Scientist: Our target is the PpiC domain of yeast Ess1, a peptidyl-prolyl isomerase. Its site combines a hydrophobic pocket with basic and acidic patches.

The target sequence is PVRVRCLHILIKHKDSRRPASHRSENITISKQDATDELKTLITRLDDDSKTNSFEALAKERSDCSSYKRGGDLGWFGRGEMQPSFEDAAFQLKVGEVSDIVESGSGVHVIKRVG

The starting antibody Fv is VH: EVQLVQSGAEVKKPGSSVKVSCKASGGDVYGYSISWVRQAPGQGLEWMGVIYIVFDDTNYAQKFQGRVTITADESTSTAYMELSSLRSEDTAVYYCARRDPGFSASDYWGQGTLVTVSS VL: NFMLTQPHSVSESPGKTVTISCTRSSGKNLKSYVQWYQQRPGSAPTTVIYENDKRSSGVPDRFSGSIDSSSNSASLTISGLKTEDEADYYCQSYDRDLNVRVFGGGTKLTVL

The two are predicted to dock like this:
């Protein structure tokens, strides 16, 4: 596709380029801890309830400012996002959720919605 | 319609720093980035770096690594570019540029900010 | 980083067609990341082509972009030249390894 629309959940860690967010001025957890926490969040998606929707989990836990919109990043094309994020996002079918994706920002999970 | 308004022209001495602002008016469009591009008198366009607003993350051209810092304040929709250790060859017009992704993709450029470095 | 080479200047008469080339010096092929910019004197640049061949809003269909993988180059073609097309034109592409963008040196188009 030329453009995709995605939601994501970001968990930052101590080695993130900017280890701070609306949740904390100083994020100190390790990358492994962030990855493990994200894996736990992903298992909650299997519990088909409104409190465990992708959007709800993003609002609950994401370190990205998109948390306010359920993780919604809107539409984007190639060359407009971090390379690892772009590659993962463009491989998804609509409705698919990615494996965990690493970037300088932290660890992500991505859901394509358009 | 998104508009980008940059801060006014500056005259700086060698060795000092300059910080140029770029304020966006318009919608709150997630997933966009702000790039900084400069143009010395009579010369071509030179890409300096980018900030990915939502990710709070940056990349810089190798030439400017260590001298440029690009930041943003989402609450005021303003991006900033700071260039330190100024030299006469840094005299240029500095532009910010935003690409709004989506089906009706549109590009927006600020009006440019002349920075003059002279003793 | 790689370099993008453009002719320094091109000229052509009104009504004719001009093609401005943009060649990557070495390495990986150009892909879906080429943009073309128009800059008139005293003005900020404007984007005319994005993603190799997509026209920006308001750009006439006589402007077109293309990629030629065999020569590792991109082209901006302007047909039906008008005097208002006289400007500097820059290509830009993306270096994914370094996650940076690179401009070509620019081409001055003279119409007459």
């Amino acid at each position: 596709p030329v453009r995709v629309r995605c939601l994501h959940i970001l968990i930052k860690h101590k080695d993130s380029r900017r280890p701070a967010s609306h949740r904390s001025e100083n994020i100190t957890i390790s990358k492994q801890d962030a990855t493990d926490e994200l894996k736990t969040l992903i298992t909650r998606l299997d519990d088909d309830s409104k409190t465990n929707s992708f959007e709800a989990l993003a609002k609950e836990r994401s370190d990205c400012s998109s948390y306010k919109r359920g993780g919604d990043l809107g539409w984007f094309g190639r060359g407009e996002m971090q390379p690892s994020f772009e590659d993962a996002a463009f491989q998804l079918k609509v409705g698919e959720v990615s494996d965990i994706v690493e970037s300088g920002s932290g660890v992500h999970v991505i859901k394509r919605v358009g | 319609e998104v508009q980008l308004v940059q801060s006014g022209a500056e005259v700086k001495k060698p060795g000092s720093s300059v910080k140029v602002s770029c304020k966006a008016s318009g919608g709150d469009v997630y997933g966009y980035s702000i790039s900084w591009v400069r143009q010395a008198p009579g010369q071509g366009l030179e890409w300096m770096g980018v900030i990915y607003i939502v990710f709070d993350d940056t990349n810089y051209a190798q030439k400017f690594q260590g001298r440029v810092t690009i930041t943003a304040d989402e609450s005021t929709s303003t991006a900033y570019m700071e260039l330190s250790s100024l030299r006469s060859e840094d005299t240029a017009v500095y532009y910010c540029a935003r690409r709004d992704p989506g089906f009706s993709a549109s590009d927006y450029w600020g009006q440019g900010t002349l920075v003059t470095v002279s003793s | 980083n790689f370099m993008l080479t453009q002719p320094h200047s091109v000229s052509e008469s009104p009504g004719k067609t001009v093609t401005i080339s943009c060649t990557r010096s070495s390495g990986k092929n150009l892909k879906s990341y080429v943009q073309w910019y128009q800059q008139r004197p005293g003005s900020a640049p404007t984007t005319v082509i994005y993603e190799n061949d997509k026209r920006s809003s308001g750009v006439p269909d006589r402007f077109s972009g293309s990629i030629d993988s065999s020569s590792n180059s991109a082209s901006l073609t302007i047909s039906g030249l008008k005097t208002e097309d006289e400007a500097d034109y820059y290509c830009q592409s993306y270096d994914r390894d370094l996650n940076v963008r690179v401009f070509g040196g620019g081409t001055k188009l003279t119409v007459l």

Colleague: Every structure and outcome here is computed, not measured. Numbering is sequential along each chain; HC and LC mark the antibody's heavy and light chains, and unprefixed residues are the target's.

Scientist: Would asparagine in place of LC Arg101, in CDR-L3, improve our hit?

Colleague: No, a lateral change is predicted. The hydrogen bond to Gly79's backbone disappears and the pose shifts, with new HC Tyr32 contacts perhaps compensating.

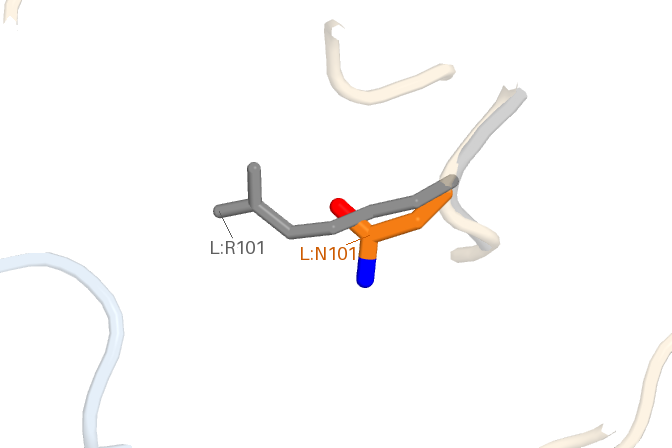
Asparagine (orange) replaces LC Arg101 (gray, overlaid), with no target residue (blue in other close-ups) near enough to draw. Here and below, any dashes link polar atoms that lie close in one sampled model; a bond that most other predictions lack is treated as absent in the text.

Scientist: Would asparagine in place of HC Tyr30, in CDR-H1, give me a better binder?

Colleague: Yes, a better predicted binder, so it carries forward. Asparagine still touches Arg69 but leaves Leu73, while HC Phe55's backbone gains a hydrogen bond to Lys12. The ring seems dispensable.

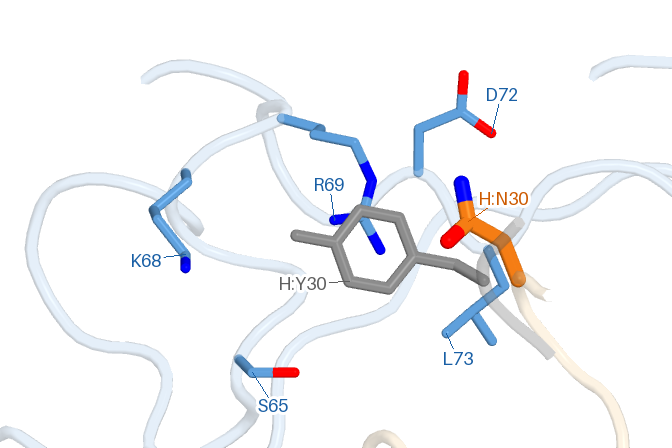
Asparagine replaces HC Tyr30 near Arg69 and Leu73.

Scientist: Does arginine in place of HC Pro101, in CDR-H3, outperform that design?

Colleague: No, it is predicted to underperform. Proline grazes Arg3 and Glu80. Arginine adds a backbone hydrogen bond to Arg3, but HC Tyr52 loses Glu80 and HC Phe55 loses Gln82.

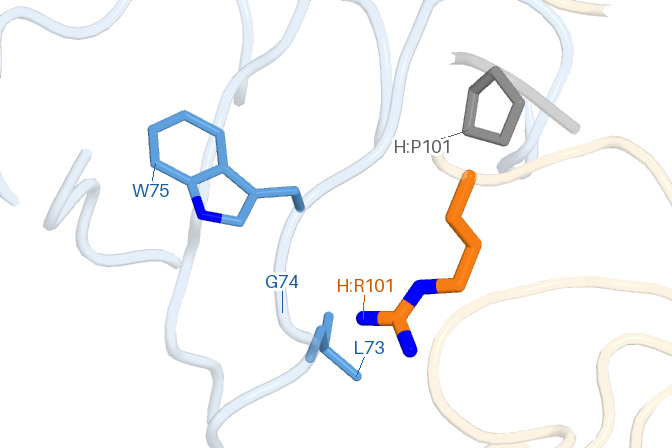
Arginine replaces the overlaid HC Pro101 near Leu73 and Trp75.

Scientist: Does lysine in place of HC Tyr32, in CDR-H1, make a weaker or stronger partner?

Colleague: Slightly stronger in the prediction, and it is kept. Tyrosine only brushes Glu80, whereas lysine lies against Phe76 and hydrogen-bonds to Trp75's backbone, plausibly helped by its flexible reach.

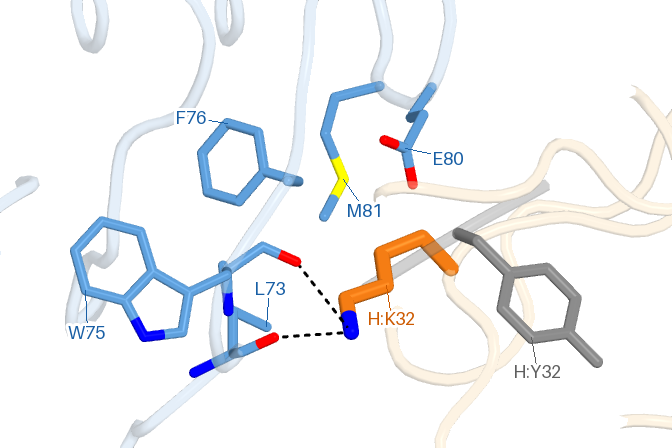
Lysine replaces HC Tyr32 near Trp75, Phe76 and Glu80.

Scientist: Would lysine in place of HC Phe103, in CDR-H3, be an improvement?

Colleague: No, it is modelled as a lateral move. Neither residue holds a lasting contact here.

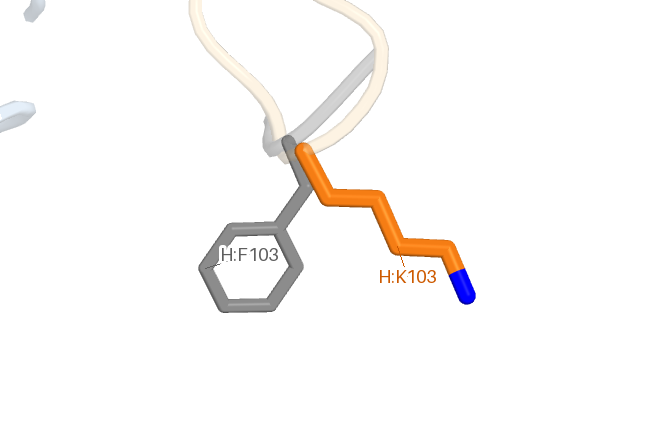
Lysine replaces HC Phe103, with no target residue in range.

Scientist: Would ordering arginine in place of LC Tyr94, in CDR-L3, get me a better binder?

Colleague: No, expect an equivalent one. Arginine keeps the Pro83 contact, bonds to Met81's backbone and pairs with Glu86, but LC Tyr33 loses its hydrogen bond to Arg78.

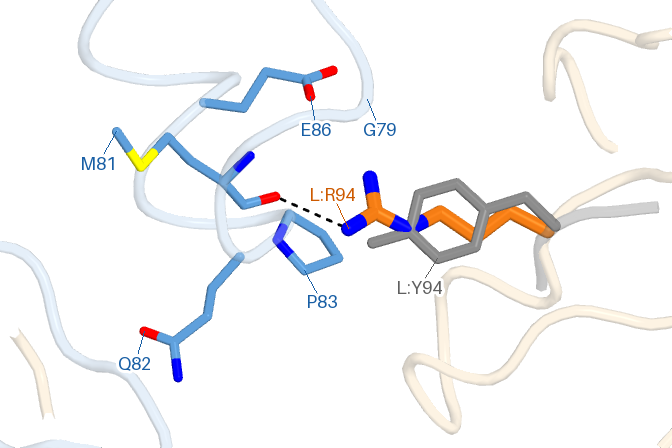
Arginine replaces LC Tyr94 near Met81, Pro83 and Glu86.

Scientist: Does tyrosine in place of HC Asp107, in CDR-H3, beat the best design so far?

Colleague: No, predicted binding worsens. Aspartate has no stable contact and tyrosine merely skims Gly79, so the cost may be indirect: HC Glu74, for example, loses its bond to Ser65.

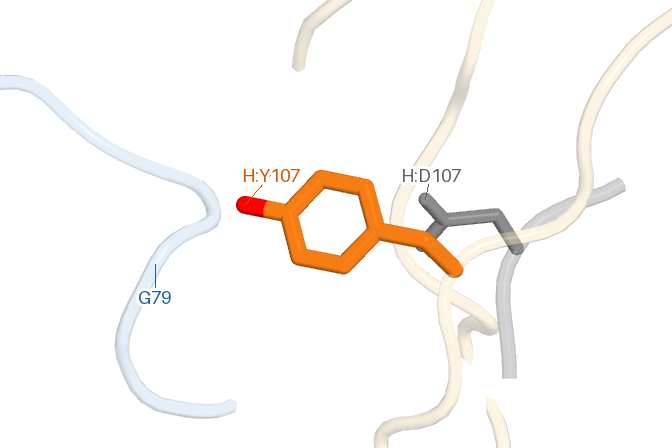
Tyrosine replaces HC Asp107 near Gly79.

Scientist: Is tyrosine in place of HC Asp56, in CDR-H2, weaker or stronger?

Colleague: Weaker, as modelled. Packing and a hydrogen bond replace the salt bridge to Arg18, suggesting this basic patch prefers a negative charge.

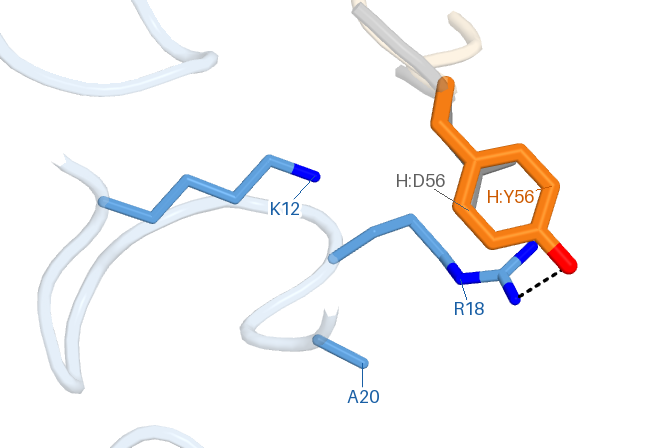
Tyrosine replaces HC Asp56 near Lys12 and Arg18.

Scientist: Would leucine in place of HC Ser33, in CDR-H1, plus arginine in place of HC Pro101 improve our hit?

Colleague: No, a setback is predicted. Both press against Glu80, which serine hardly reaches, but HC Phe55 loses Ser105 and His108. Arginine is untested alone on this background, so blame remains unclear.

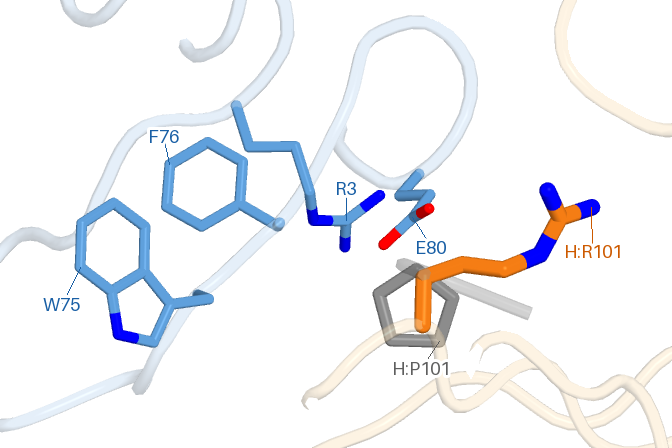
Arginine replaces HC Pro101 near Arg3 and Glu80.

Scientist: Would phenylalanine in place of HC Lys32 give a better binder?

Colleague: No, probably a worse one, by prediction. The ring cannot hydrogen-bond to Trp75's backbone as lysine does, and it only grazes Phe76.

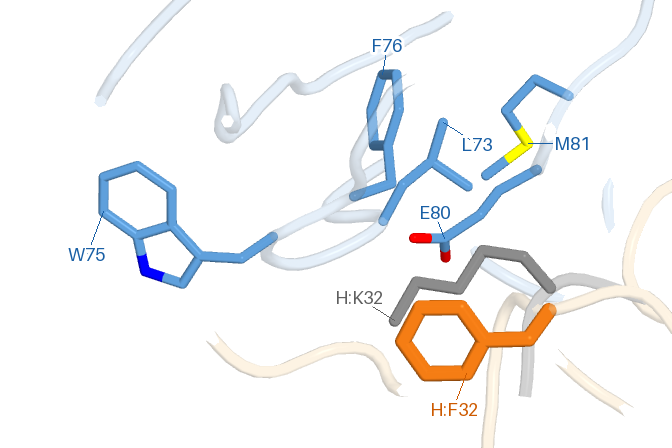
Phenylalanine replaces HC Lys32 near Trp75 and Phe76.

Scientist: Does tryptophan in place of HC Val54, in CDR-H2, outperform the best design so far?

Colleague: No, it underperforms in the prediction. The backbone bond with Ser65 survives, but packing moves from Cys64 to Arg69 and Leu73, and some LC contacts disappear. The ring may be too bulky.

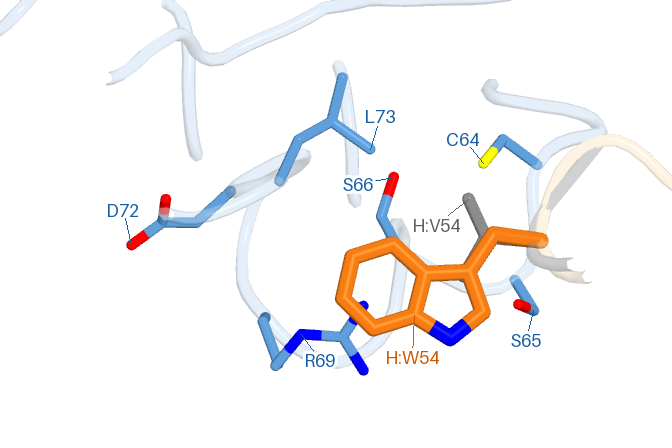
Tryptophan replaces HC Val54 near Cys64, Arg69 and Leu73.

Scientist: Does asparagine in place of LC Arg96, in CDR-L3, weaken or strengthen binding?

Colleague: Apparently neither, as computed. Salt bridges to Glu86 and Asp87 vanish, perhaps offset by new HC contacts with Lys12 and Arg17.

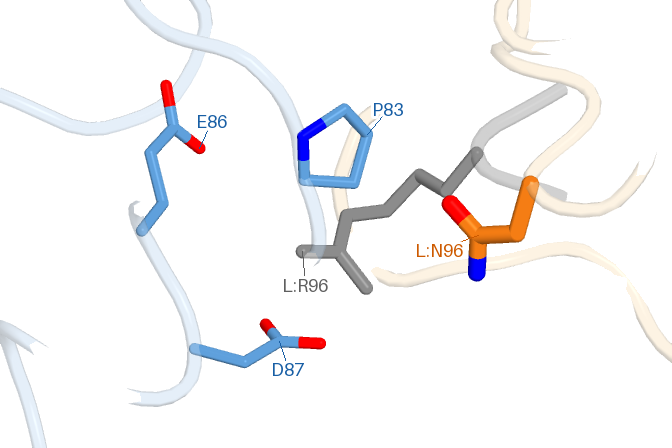
Asparagine replaces LC Arg96 near Pro83, Glu86 and Asp87.

Scientist: With HC Lys32 present, would arginine in place of HC Pro101 alone be an improvement?

Colleague: No, a lateral change is expected. Proline's backbone bond to Arg3 goes and arginine makes only glancing contact, though HC Lys32 gains a salt bridge to Glu80. This suggests leucine hurts the earlier pair.

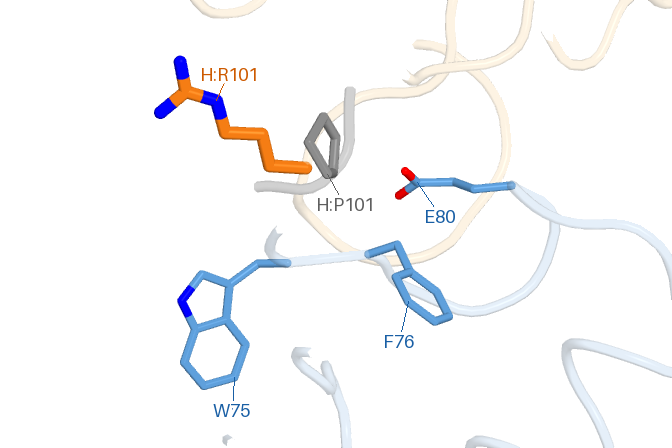
Arginine replaces HC Pro101 near Trp75, Phe76 and Glu80.

Scientist: Would arginines in place of both HC Pro101 and LC Tyr94 give me a better binder?

Colleague: Yes, a better predicted binder, and both carry forward. HC Arg101 trades the Arg3 bond for a backbone bond to Glu80 and rests against Gly77 and Glu80. LC Arg94 keeps Pro83 and bonds to Met81's backbone. Neither substitution helps alone, so they may cooperate by gripping the same loop.

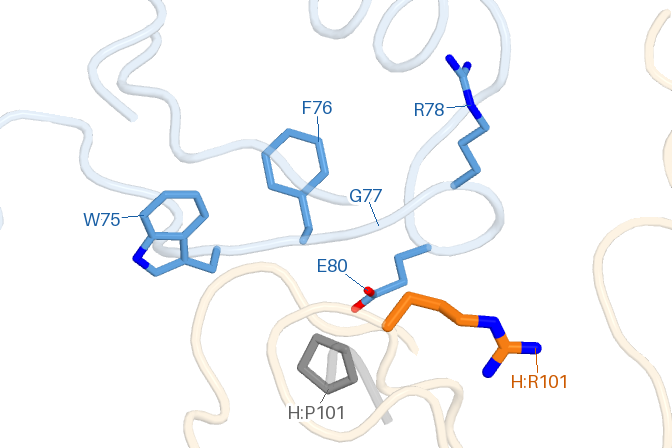
Arginine replaces HC Pro101 near Gly77 and Glu80.

Scientist: Does alanine in place of HC Val54 outperform that design?

Colleague: No, predicted performance is on par. Cys64 packing is lost but the backbone bonds to Ser65 persist, so a small side chain seems sufficient.

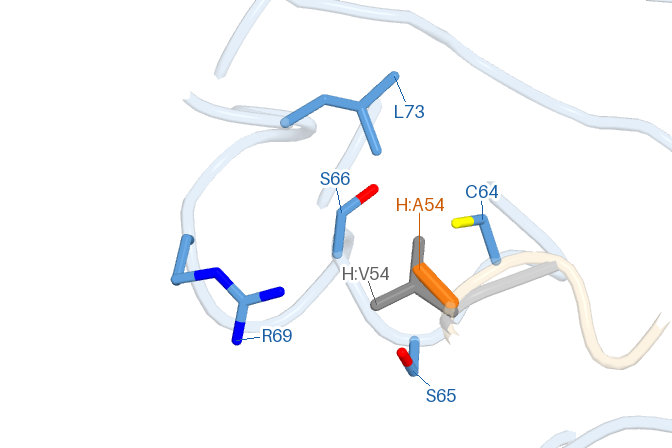
Alanine replaces HC Val54 near Cys64 and Ser65.

Scientist: In CDR-H3, is leucine in place of HC Arg99 with phenylalanine in place of HC Arg101 weaker or stronger?

Colleague: Weaker, the prediction suggests. Leucine, like the arginine before it, scarcely meets Gly79. Phenylalanine engages Arg78 and Gly79 instead of Gly77 and Glu80, and HC Lys32 loses its salt bridge. Removing positive charge near Glu80 may hurt, though neither substitution is isolated.

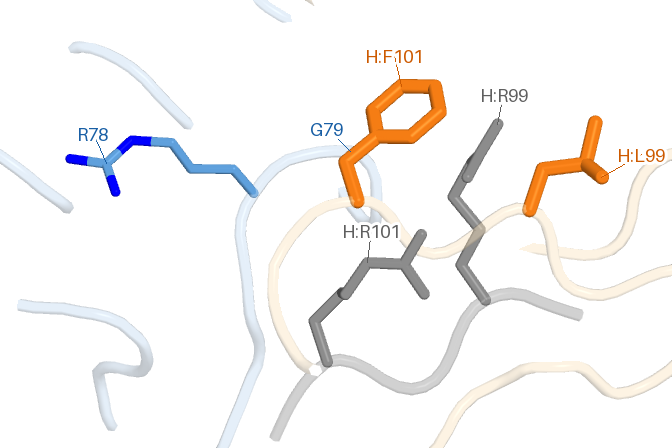
Leucine and phenylalanine replace the overlaid HC Arg99 and HC Arg101 near Arg78 and Gly79.

Scientist: Would aspartate in place of LC Asn99, in CDR-L3, improve our hit?

Colleague: Yes, an improvement is predicted, and it is kept. Similar in shape, aspartate preserves the Pro83 contact while adding a salt bridge to Arg17, a likely source of the gain.

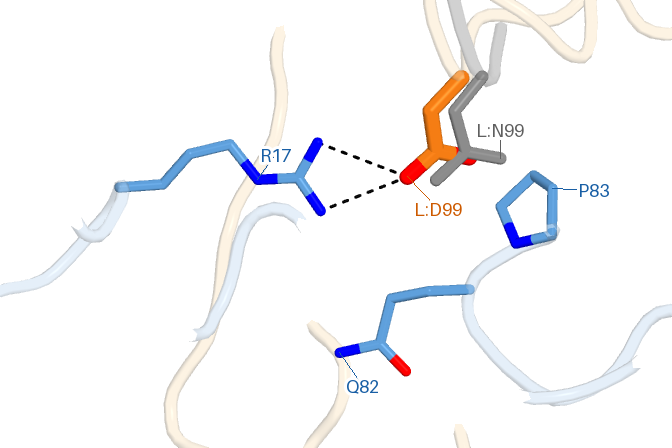
Aspartate replaces LC Asn99 near Arg17 and Pro83.

Scientist: Would glutamine in place of HC Tyr52, in CDR-H2, plus serine in place of LC Arg101 give a better binder?

Colleague: No, expect a worse one. Glutamine largely gives up tyrosine's packing against Met81 and Gln82, and serine loses the bond to Gly79's backbone. Either loss could contribute.

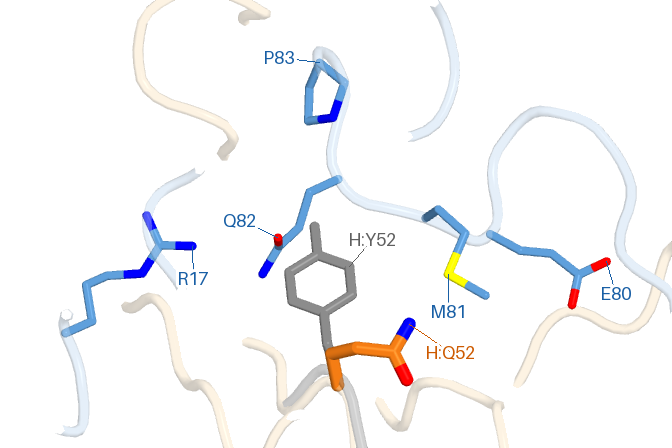
Glutamine replaces HC Tyr52 near Met81 and Gln82.

Scientist: Which design is best overall?

Colleague: The one with HC Asn30, HC Lys32, HC Arg101, LC Arg94 and LC Asp99. It is predicted to bind far better than the start, with a confidently modelled interface.

Its sequence is VH: EVQLVQSGAEVKKPGSSVKVSCKASGGDVNGKSISWVRQAPGQGLEWMGVIYIVFDDTNYAQKFQGRVTITADESTSTAYMELSSLRSEDTAVYYCARRDRGFSASDYWGQGTLVTVSS VL: NFMLTQPHSVSESPGKTVTISCTRSSGKNLKSYVQWYQQRPGSAPTTVIYENDKRSSGVPDRFSGSIDSSSNSASLTISGLKTEDEADYYCQSRDRDLDVRVFGGGTKLTVL

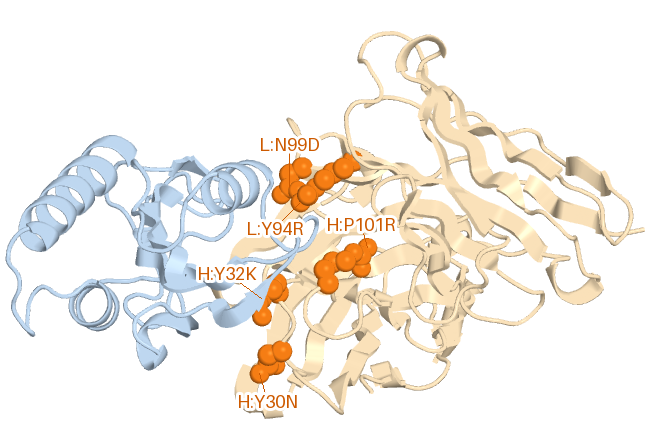
The final complex shows the target in pale blue, the binder in pale orange and substituted side chains as orange spheres.

Scientist: So what does this target want from a binder?

Colleague: The predictions favor an aromatic center with complementary charges around it. HC Phe55, never varied, sits among His8, Leu73, Met81, Phe85 and His108, while HC Tyr52 covers Met81 and Gln82. The basic Arg17 and Arg18 suit acids: HC Asp56, HC Asp57 and LC Asp99. The stretch from Phe76 to Glu86 suits long, positive side chains: HC Lys32, and HC Arg101 together with LC Arg94.

They also favor asparagine over tyrosine at HC position 30 and a small residue at HC position 54. They argue against aromatic rings at HC positions 32, 54, 56 and 107, and against replacing both HC Arg99 and HC Arg101 with hydrophobic residues.